Mutating a Minibinder Against a DUF4387 Family Protein

The starting design is an 88-residue helical minibinder that lays its first two helices, and the loop between them, across a surface made mostly of beta strands. That surface belongs to the target, a DUF4387 family protein from Alphaproteobacteria. Every structure and outcome described here is a computed prediction, not a laboratory measurement.

Target sequence: MAKLKDVARYVRSKAAGPFWITVDIFFPSRDVYDISRDAAGLATTAIEQALRLDPGSAKRVDVPDLAVIKYAYPRRHAQGGAFERDMHGGQQFVPLLELEI

Starting binder sequence: HNFNFNFNSEEEEEMMMYFALFDGYGEHFSEEDEKTLEAIMSQMSKEEFEKFEKGFVRLYKRSKGNYKKFLKEILEGIDKYRKKYYGQ

Predicted complex (target, then binder):
């Protein structure tokens, strides 16, 4: 098994409007994407657990032509709320870097 | 049928979830967004596709400005897909 940070080309997250976060996992090539996509650690449920999301709250979409897996999920706190520490959503991916896939 | 309006928050939430997957998100509909849209539709049943199309048509009709332009690009992509894979 390998850590996501060692397999992915890069991982990013950002806010998508006031209520959604997206996380994109870019692989270095279509071949690496094809090998990796079925890893248990990339299942939507595993991502939900790693990010501490409510079960069933995330949607996964694969885009093979871009060698990317995209996840969308609702923000826990609306942008600009009292408990929001990451207003632009740019740090939401960080818990995934050590994820075993 | 409790007189909830046709544009209830659940339908909008589902469409906004899909909308969130595009990198442009109301600014510019890129070639990457075109590929993302095709990938989304290719993973749908015909029934899901029909709901998807109807949802974006409704959202488009209620939208304004640059948001409306972005949605028009999405609808054009949906139309191309329908013609190519469903013959309509």
């Amino acid at each position: 098994m390998a850590k996501l940070k060692d397999v992915a080309r890069y991982v990013r997250s950002k806010a998508a409007g006031p209520f959604w976060i997206t996380v994109d996992i870019f692989f270095p090539s279509r071949d690496v994407y094809d090998i990796s996509r079925d890893a248990a650690g990339l299942a939507t449920t595993a991502i939900e657990q790693a990010l501490r999301l409510d079960p069933g709250s995330a949607k996964r979409v694969d885009v093979p032509d871009l060698a990317v897996i995209k996840y969308a999920y609702p923000r826990r706190h609306a942008q600009g709320g009292a408990f929001e520490r990451d207003m632009h959503g740019g740090q939401q991916f960080v818990p995934l870097l050590e994820l075993e896939i | 049928h409790n007189f909830n309006f046709n544009f209830n928050s659940e339908e909008e939430e589902e469409m906004m979830m899909y909308f969130a997957l595009f990198d442009g998100y109301g600014e510019h509909f890129s070639e990457e967004d075109e590929k993302t849209l095709e990938a989304i539709m290719s993973q749908m049943s015909k029934e899901e596709f029909e709901k998807f199309e109807k949802g974006f048509v409704r959202l488009y009709k209620r939208s304004k400005g640059n948001y409306k332009k972005f949605l028009k690009e999405i609808l054009e992509g949906i139309d191309k897909y329908r013609k190519k894979y469903y013959g309509q």

On binder helix 1, M17, Y18, A20 and L21 together cover target W20, K59, V61, K70 and A72. In the binder's loop, D23 forms salt bridges with target R12 and K70, while Y25 hydrogen bonds to the target backbone at A16 and G17. On helix 2, E32, K35, T36, A39 and I40 lie along target L66, K70, V63 and V61, and binder Q43 hydrogen bonds to the backbone of target D62. Each step mutates the baseline, the best design so far, and is judged against it.

Step 1 tries A20R in helix 1, and predicted binding drops. The alanine rests against target W20. Arginine keeps that contact and also reaches target A16, hydrogen bonding to its backbone. The added contacts do not explain the loss, but a long, charged side chain may be costly to fit where a methyl group sat. The baseline keeps A20.

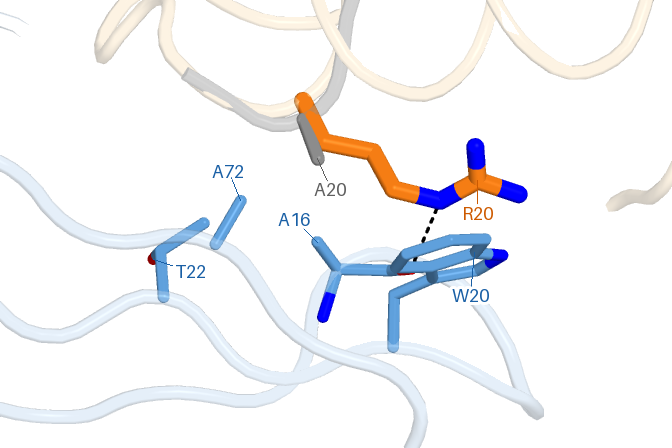
A20R beside target A16, W20, T22 and A72, with the old side chain in gray, the new one in orange and target residues in blue. In every panel, a dashed line is a polar contact in that particular model; the description keeps to bonds found in a majority of the models.

In step 2, modeling suggests that with M17Q in helix 1 the binder gains affinity. Methionine lies against target W20, K59 and A72. Glutamine still touches W20 and K59 and adds hydrogen bonds to the target backbone at S57 and A72, while binder M16 comes into contact with W20. The likely advantage is an amide that satisfies backbone polar groups with little change in side-chain size. M17Q enters the baseline.

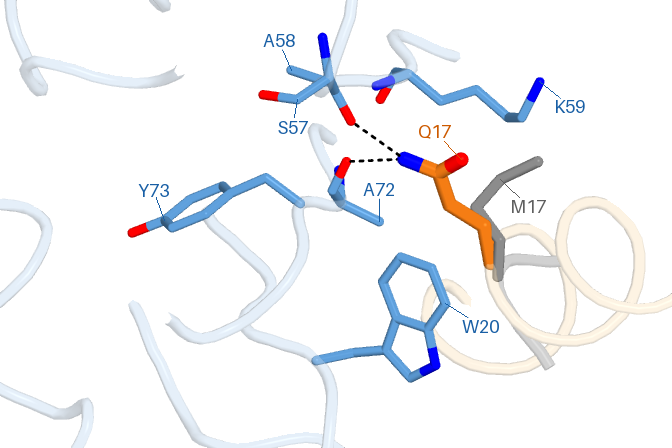
M17Q among target W20, S57, K59 and A72.

The A20F mutant of step 3 looks like a large setback in the prediction. Phenylalanine touches target A16 as well as W20, but binder M16 leaves W20, and binder Q17 and Y25 lose their hydrogen bonds to target A72 and A16, respectively. Taken with the arginine result, this suggests that position 20 has little room for bulk. The mutation is discarded.

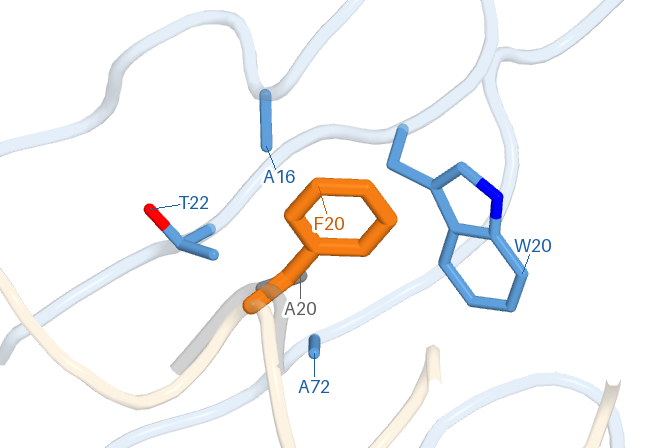
A20F with target A16, W20, T22 and A72.

Step 4 tries I40M in helix 2, and binding rises, according to the model. Both residues contact target V61, and the gain in contact appears elsewhere, as binder L21 meets target K59. Methionine is hydrophobic like isoleucine but unbranched and more flexible, so it may let the helices settle more closely on the strands. The baseline becomes M17Q/I40M.

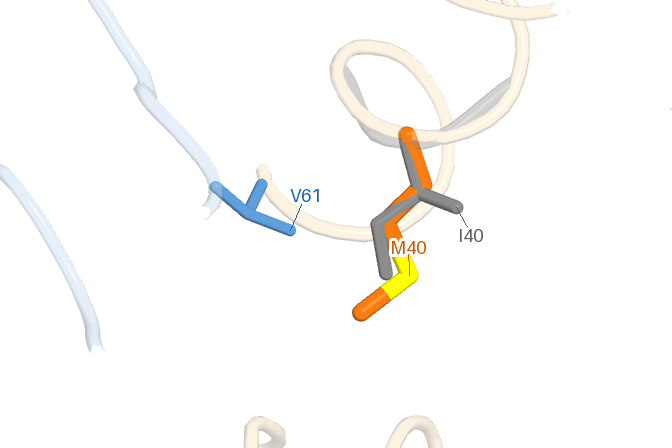
I40M next to target V61.

For step 5, modeling indicates that L21F in helix 1 costs the binder affinity. Like leucine, phenylalanine contacts target K59, V61, K70, Y71 and A72 and makes a backbone hydrogen bond with K70. Nearby, binder A20 gains a backbone hydrogen bond with target T22, but binder E13 and M16 both lose target W20, and Q17 loses its bond to target S57. The larger ring seems to fit only by shifting the helix, and L21 stays.

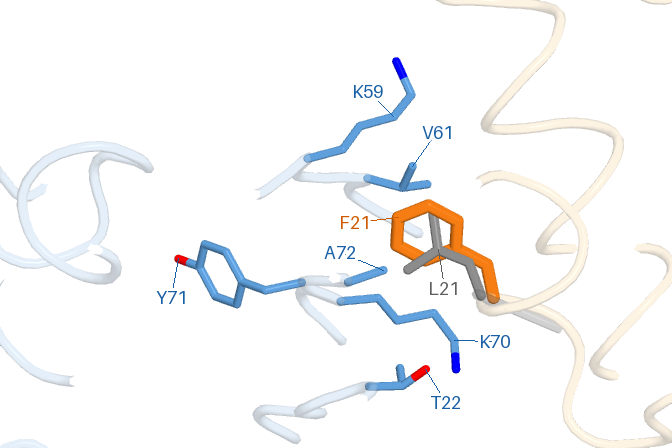
L21F among target K59, V61, K70, Y71 and A72.

In step 6, the V57I mutant looks like a wash in the model. This helix 3 position makes no lasting contact with the target as either residue. Binder M16 loses its contact with target W20, apparently at little cost. The conservative swap is not carried forward.

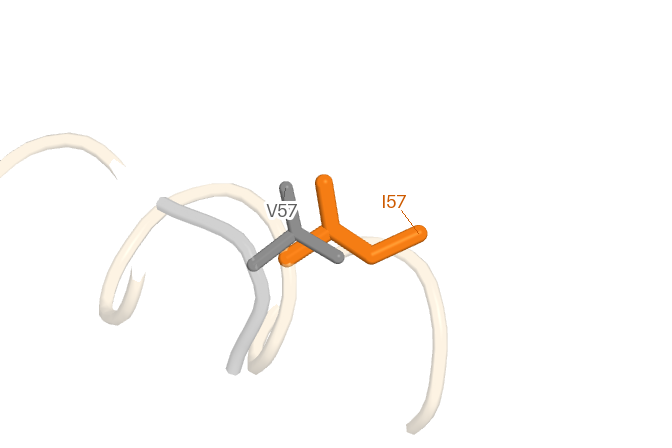
V57I in the binder, with no target residue near enough to draw.

Step 7 tests G77A in helix 4, and computed binding falls. Neither glycine nor alanine is in regular touch with the target, so the contacts offer no explanation. Alanine usually stabilizes a helix, but its methyl group might crowd the binder's own fold here. The baseline retains G77.

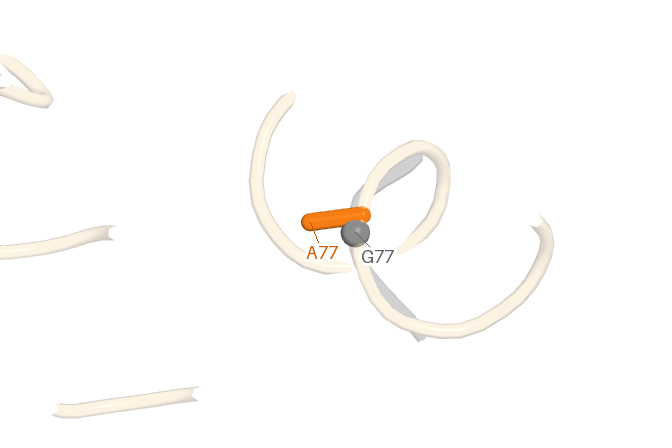
G77A in the binder, with no target residue in range.

Modeling of step 8 suggests that with T36I in helix 2 the binder keeps about the same affinity. Threonine and isoleucine both sit against target V63 and K70. Both branch at the beta carbon, so their shared shape may matter more than threonine's hydroxyl group. The baseline is unchanged.

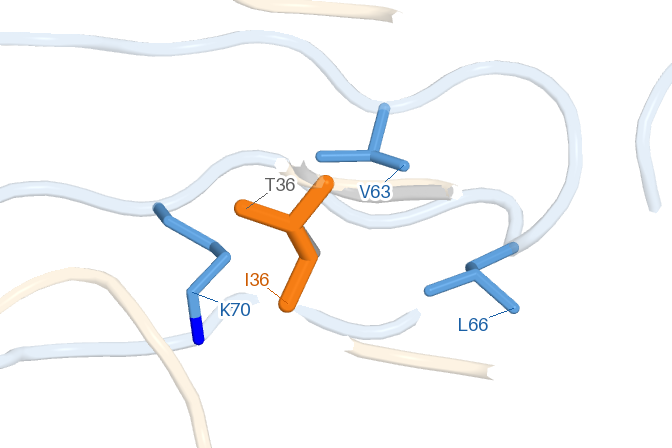
T36I beside target V63, L66 and K70.

The A39V mutant of step 9 is predicted to be far worse. The alanine, on helix 2, rests on target V63. With valine the binder cannot be placed reliably on the target, so there are no new contacts to interpret. Plausibly the helix passes too close to the strand to allow a branch so near the backbone. A39 remains.

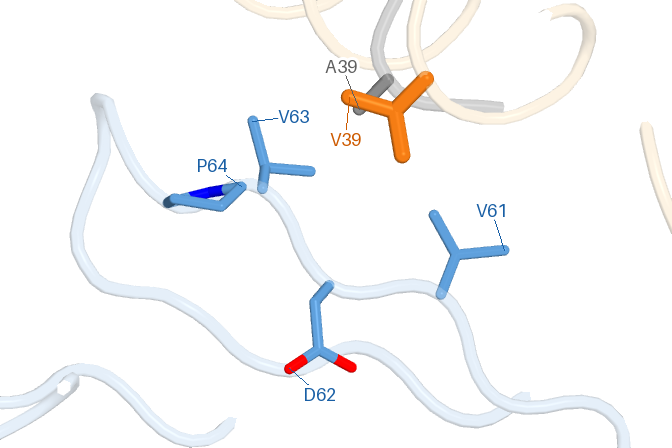
A39V near target V61, D62, V63 and P64.

Step 10 tries A39M, and modeled binding drops. Methionine keeps target V63 and extends to P64, while binder F5 and E14 pick up target F19 and K59, respectively. In exchange, binder L21 loses target K59, T36 loses target V63, and Q43 loses its hydrogen bond to target D62. A flexible chain can apparently find room, but only by disturbing the surrounding interface. The mutation is set aside.

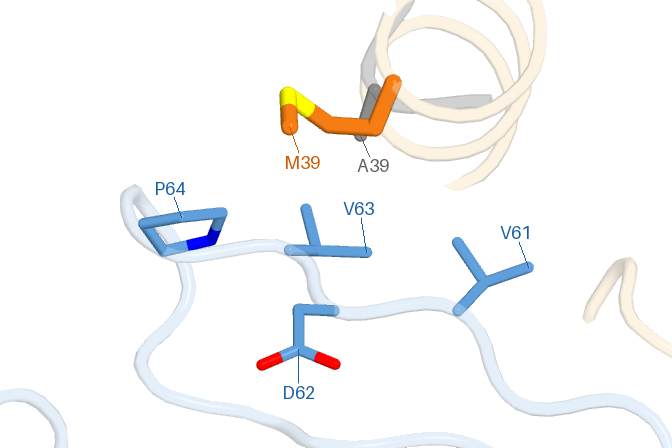
A39M with target V61, D62, V63 and P64.

In step 11, modeling suggests that the loop mutation D23M lowers affinity. Aspartate forms salt bridges with target R12 and K70 and a backbone hydrogen bond with K14, although it lies near the negative charge of target D24. Methionine merely leans on R12. Relief from the repulsion probably does not repay the lost polar interactions, and the baseline keeps D23.

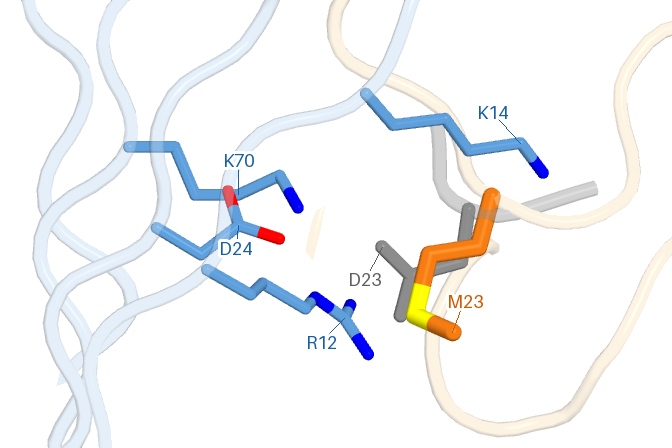
D23M among target R12, K14, D24 and K70.

The A39W mutant of step 12 looks like a major loss in the model. Where alanine fits against target V63, tryptophan leaves the complex without a trustworthy arrangement. Branched, flexible and aromatic replacements have now all fared worse, which points to a space suited to a very small residue. Alanine stays.

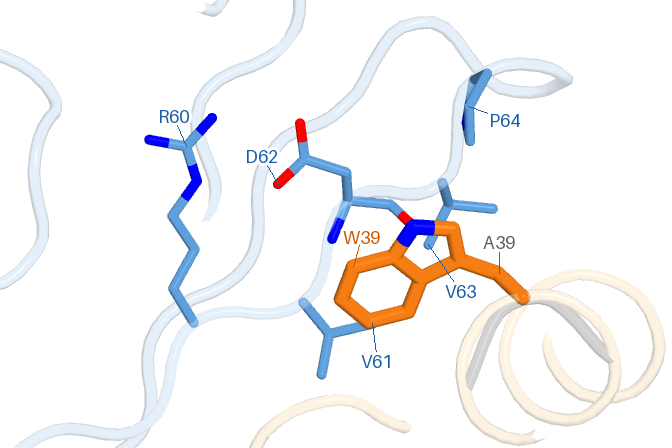
A39W laid onto the baseline's pose, beside target R60, V61, D62, V63 and P64.

Step 13 introduces T36Y, and predicted binding weakens. Tyrosine preserves threonine's contacts with target V63 and K70 and adds L66, so lost contacts are not the explanation. Since isoleucine is tolerated, the site may accept a compact side chain more easily than a long, rigid ring. T36 is retained.

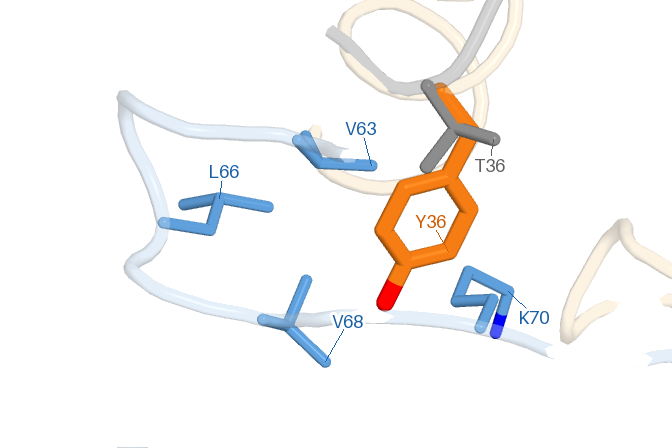
T36Y near target V63, L66, V68 and K70.

For step 14, modeling suggests that the reversion Q17M reduces affinity. Methionine touches target W20, K59 and A72 but cannot reproduce glutamine's hydrogen bonds to the S57 and A72 backbone, and binder L21 loses target K59. This agrees with step 2 and shows that the predicted preference for glutamine persists with M40 present. Q17 stays.

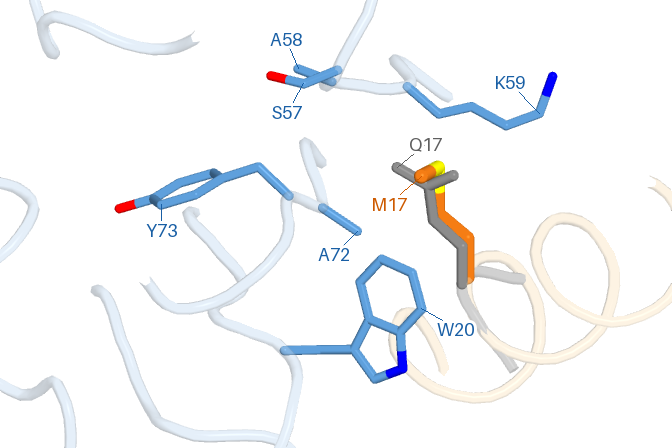
Q17M among target W20, S57, K59 and A72.

In step 15, the Q17Y mutant looks much poorer in the prediction. Tyrosine also contacts target W20, K59 and A72 without glutamine's hydrogen bonds, and binder L21 again parts from K59. The heavier penalty than for methionine may come from fitting a rigid ring against the strands. The mutation is rejected.

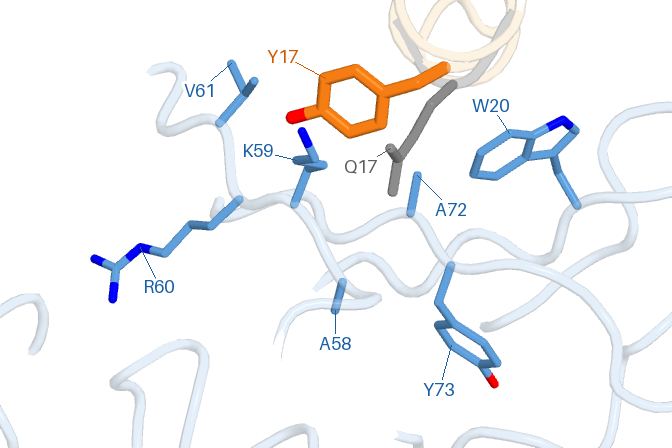
Q17Y with target W20, K59, V61 and A72.

Step 16 tries M16Y in helix 1, and binding holds steady, according to the model. Methionine and tyrosine each lie against target W20. Either a sulfur-containing chain or an aromatic ring can pair well with tryptophan, and neither has a clear advantage here. The baseline keeps M16.

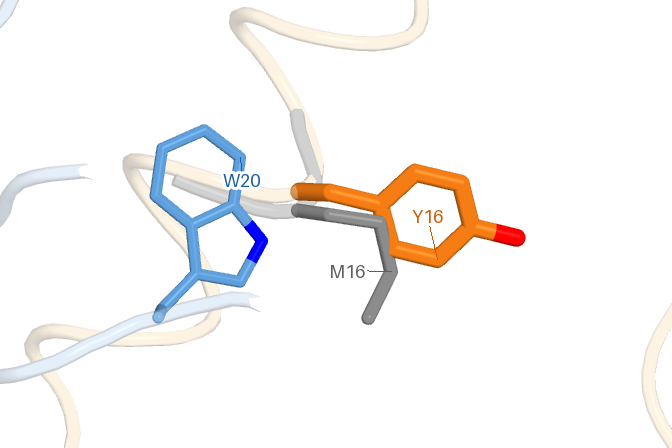
M16Y next to target W20.

Modeling of step 17 suggests that with Q43L in helix 2 the binder loses affinity. Glutamine hydrogen bonds to the backbone of target D62, whereas leucine finds no consistent partner. An exposed stretch of backbone offers little to a hydrocarbon side chain, so the missing bond is the likely cause. Q43 remains.

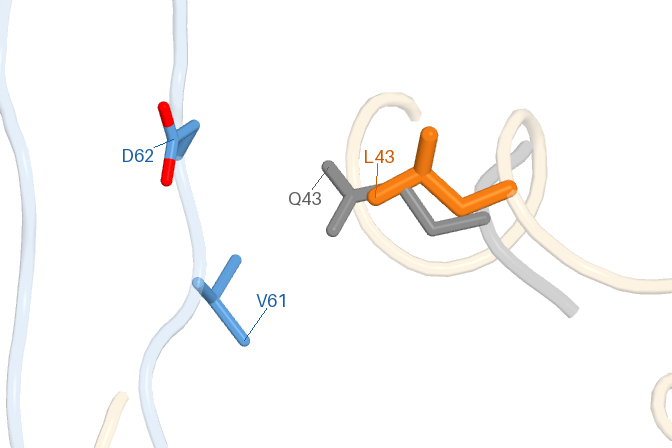
Q43L beside target V61 and D62.

The E13I mutant of step 18 comes out about even in the prediction. At this helix 1 position, glutamate and isoleucine both touch target W20. The contact seems to depend little on charge, and extra hydrophobicity brings no evident reward. The baseline is left as it is.

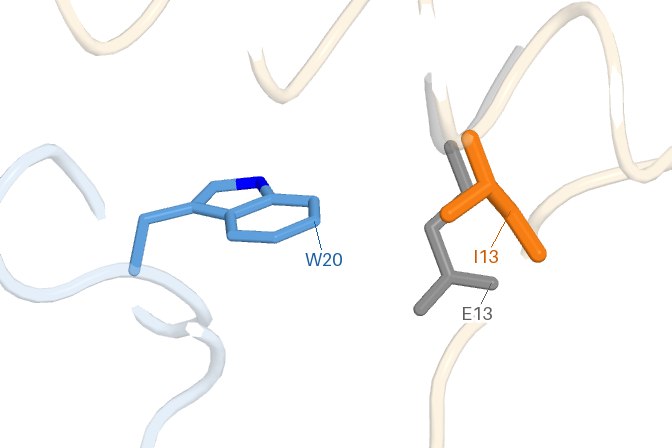
E13I next to target W20.

Step 19 tests M16I, and computed binding declines. Isoleucine touches target W20 just as methionine does, so the contacts do not distinguish them. Because the larger tyrosine is tolerated, size alone is an unlikely cause, and branching at the beta carbon may instead suit this part of the helix poorly. M16 is kept.

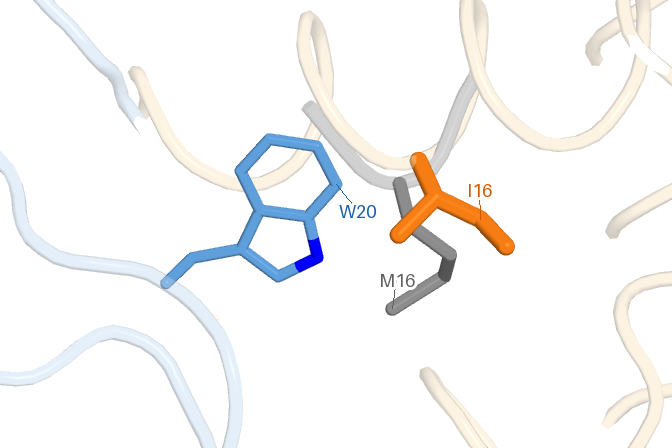
M16I beside target W20.

The best design overall is M17Q/I40M. It is predicted to bind far better than the starting design, and its interface is modeled with confidence.

Final binder sequence: HNFNFNFNSEEEEEMMQYFALFDGYGEHFSEEDEKTLEAMMSQMSKEEFEKFEKGFVRLYKRSKGNYKKFLKEILEGIDKYRKKYYGQ

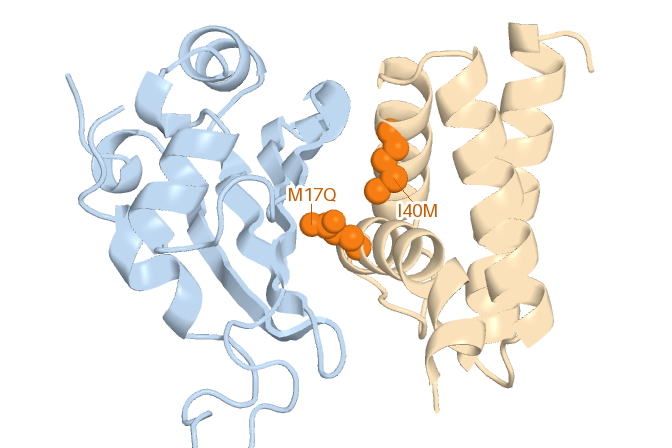
The whole final complex, with the target in pale blue, the binder in pale orange and the M17Q/I40M side chains as orange spheres.

Against this target, the predictions favor a closely fitted hydrophobic center with well-placed polar groups around it. In the center, they prefer leucine to phenylalanine at binder position 21 and methionine to isoleucine at position 40, both against target V61. Around it, they favor glutamine at 17 for the target backbone at S57 and A72, glutamine at 43 for the backbone at D62, and aspartate at 23 for the positive charges of target R12 and K70. Binder Y18, Y25, E32 and K35 also line the interface, but their preferences are untested.

The predictions also favor alanine at binder positions 20 and 39, facing target W20 and V63, where every larger residue tried does worse. There is some freedom, without gain, for isoleucine at 13 or 36 and tyrosine at 16, while tyrosine at 36, isoleucine at 16 and, away from the interface, alanine in place of G77 are disfavored. Above all, the models argue against trading polar anchors for hydrophobic side chains, or enlarging a small residue simply because it could touch more of the target.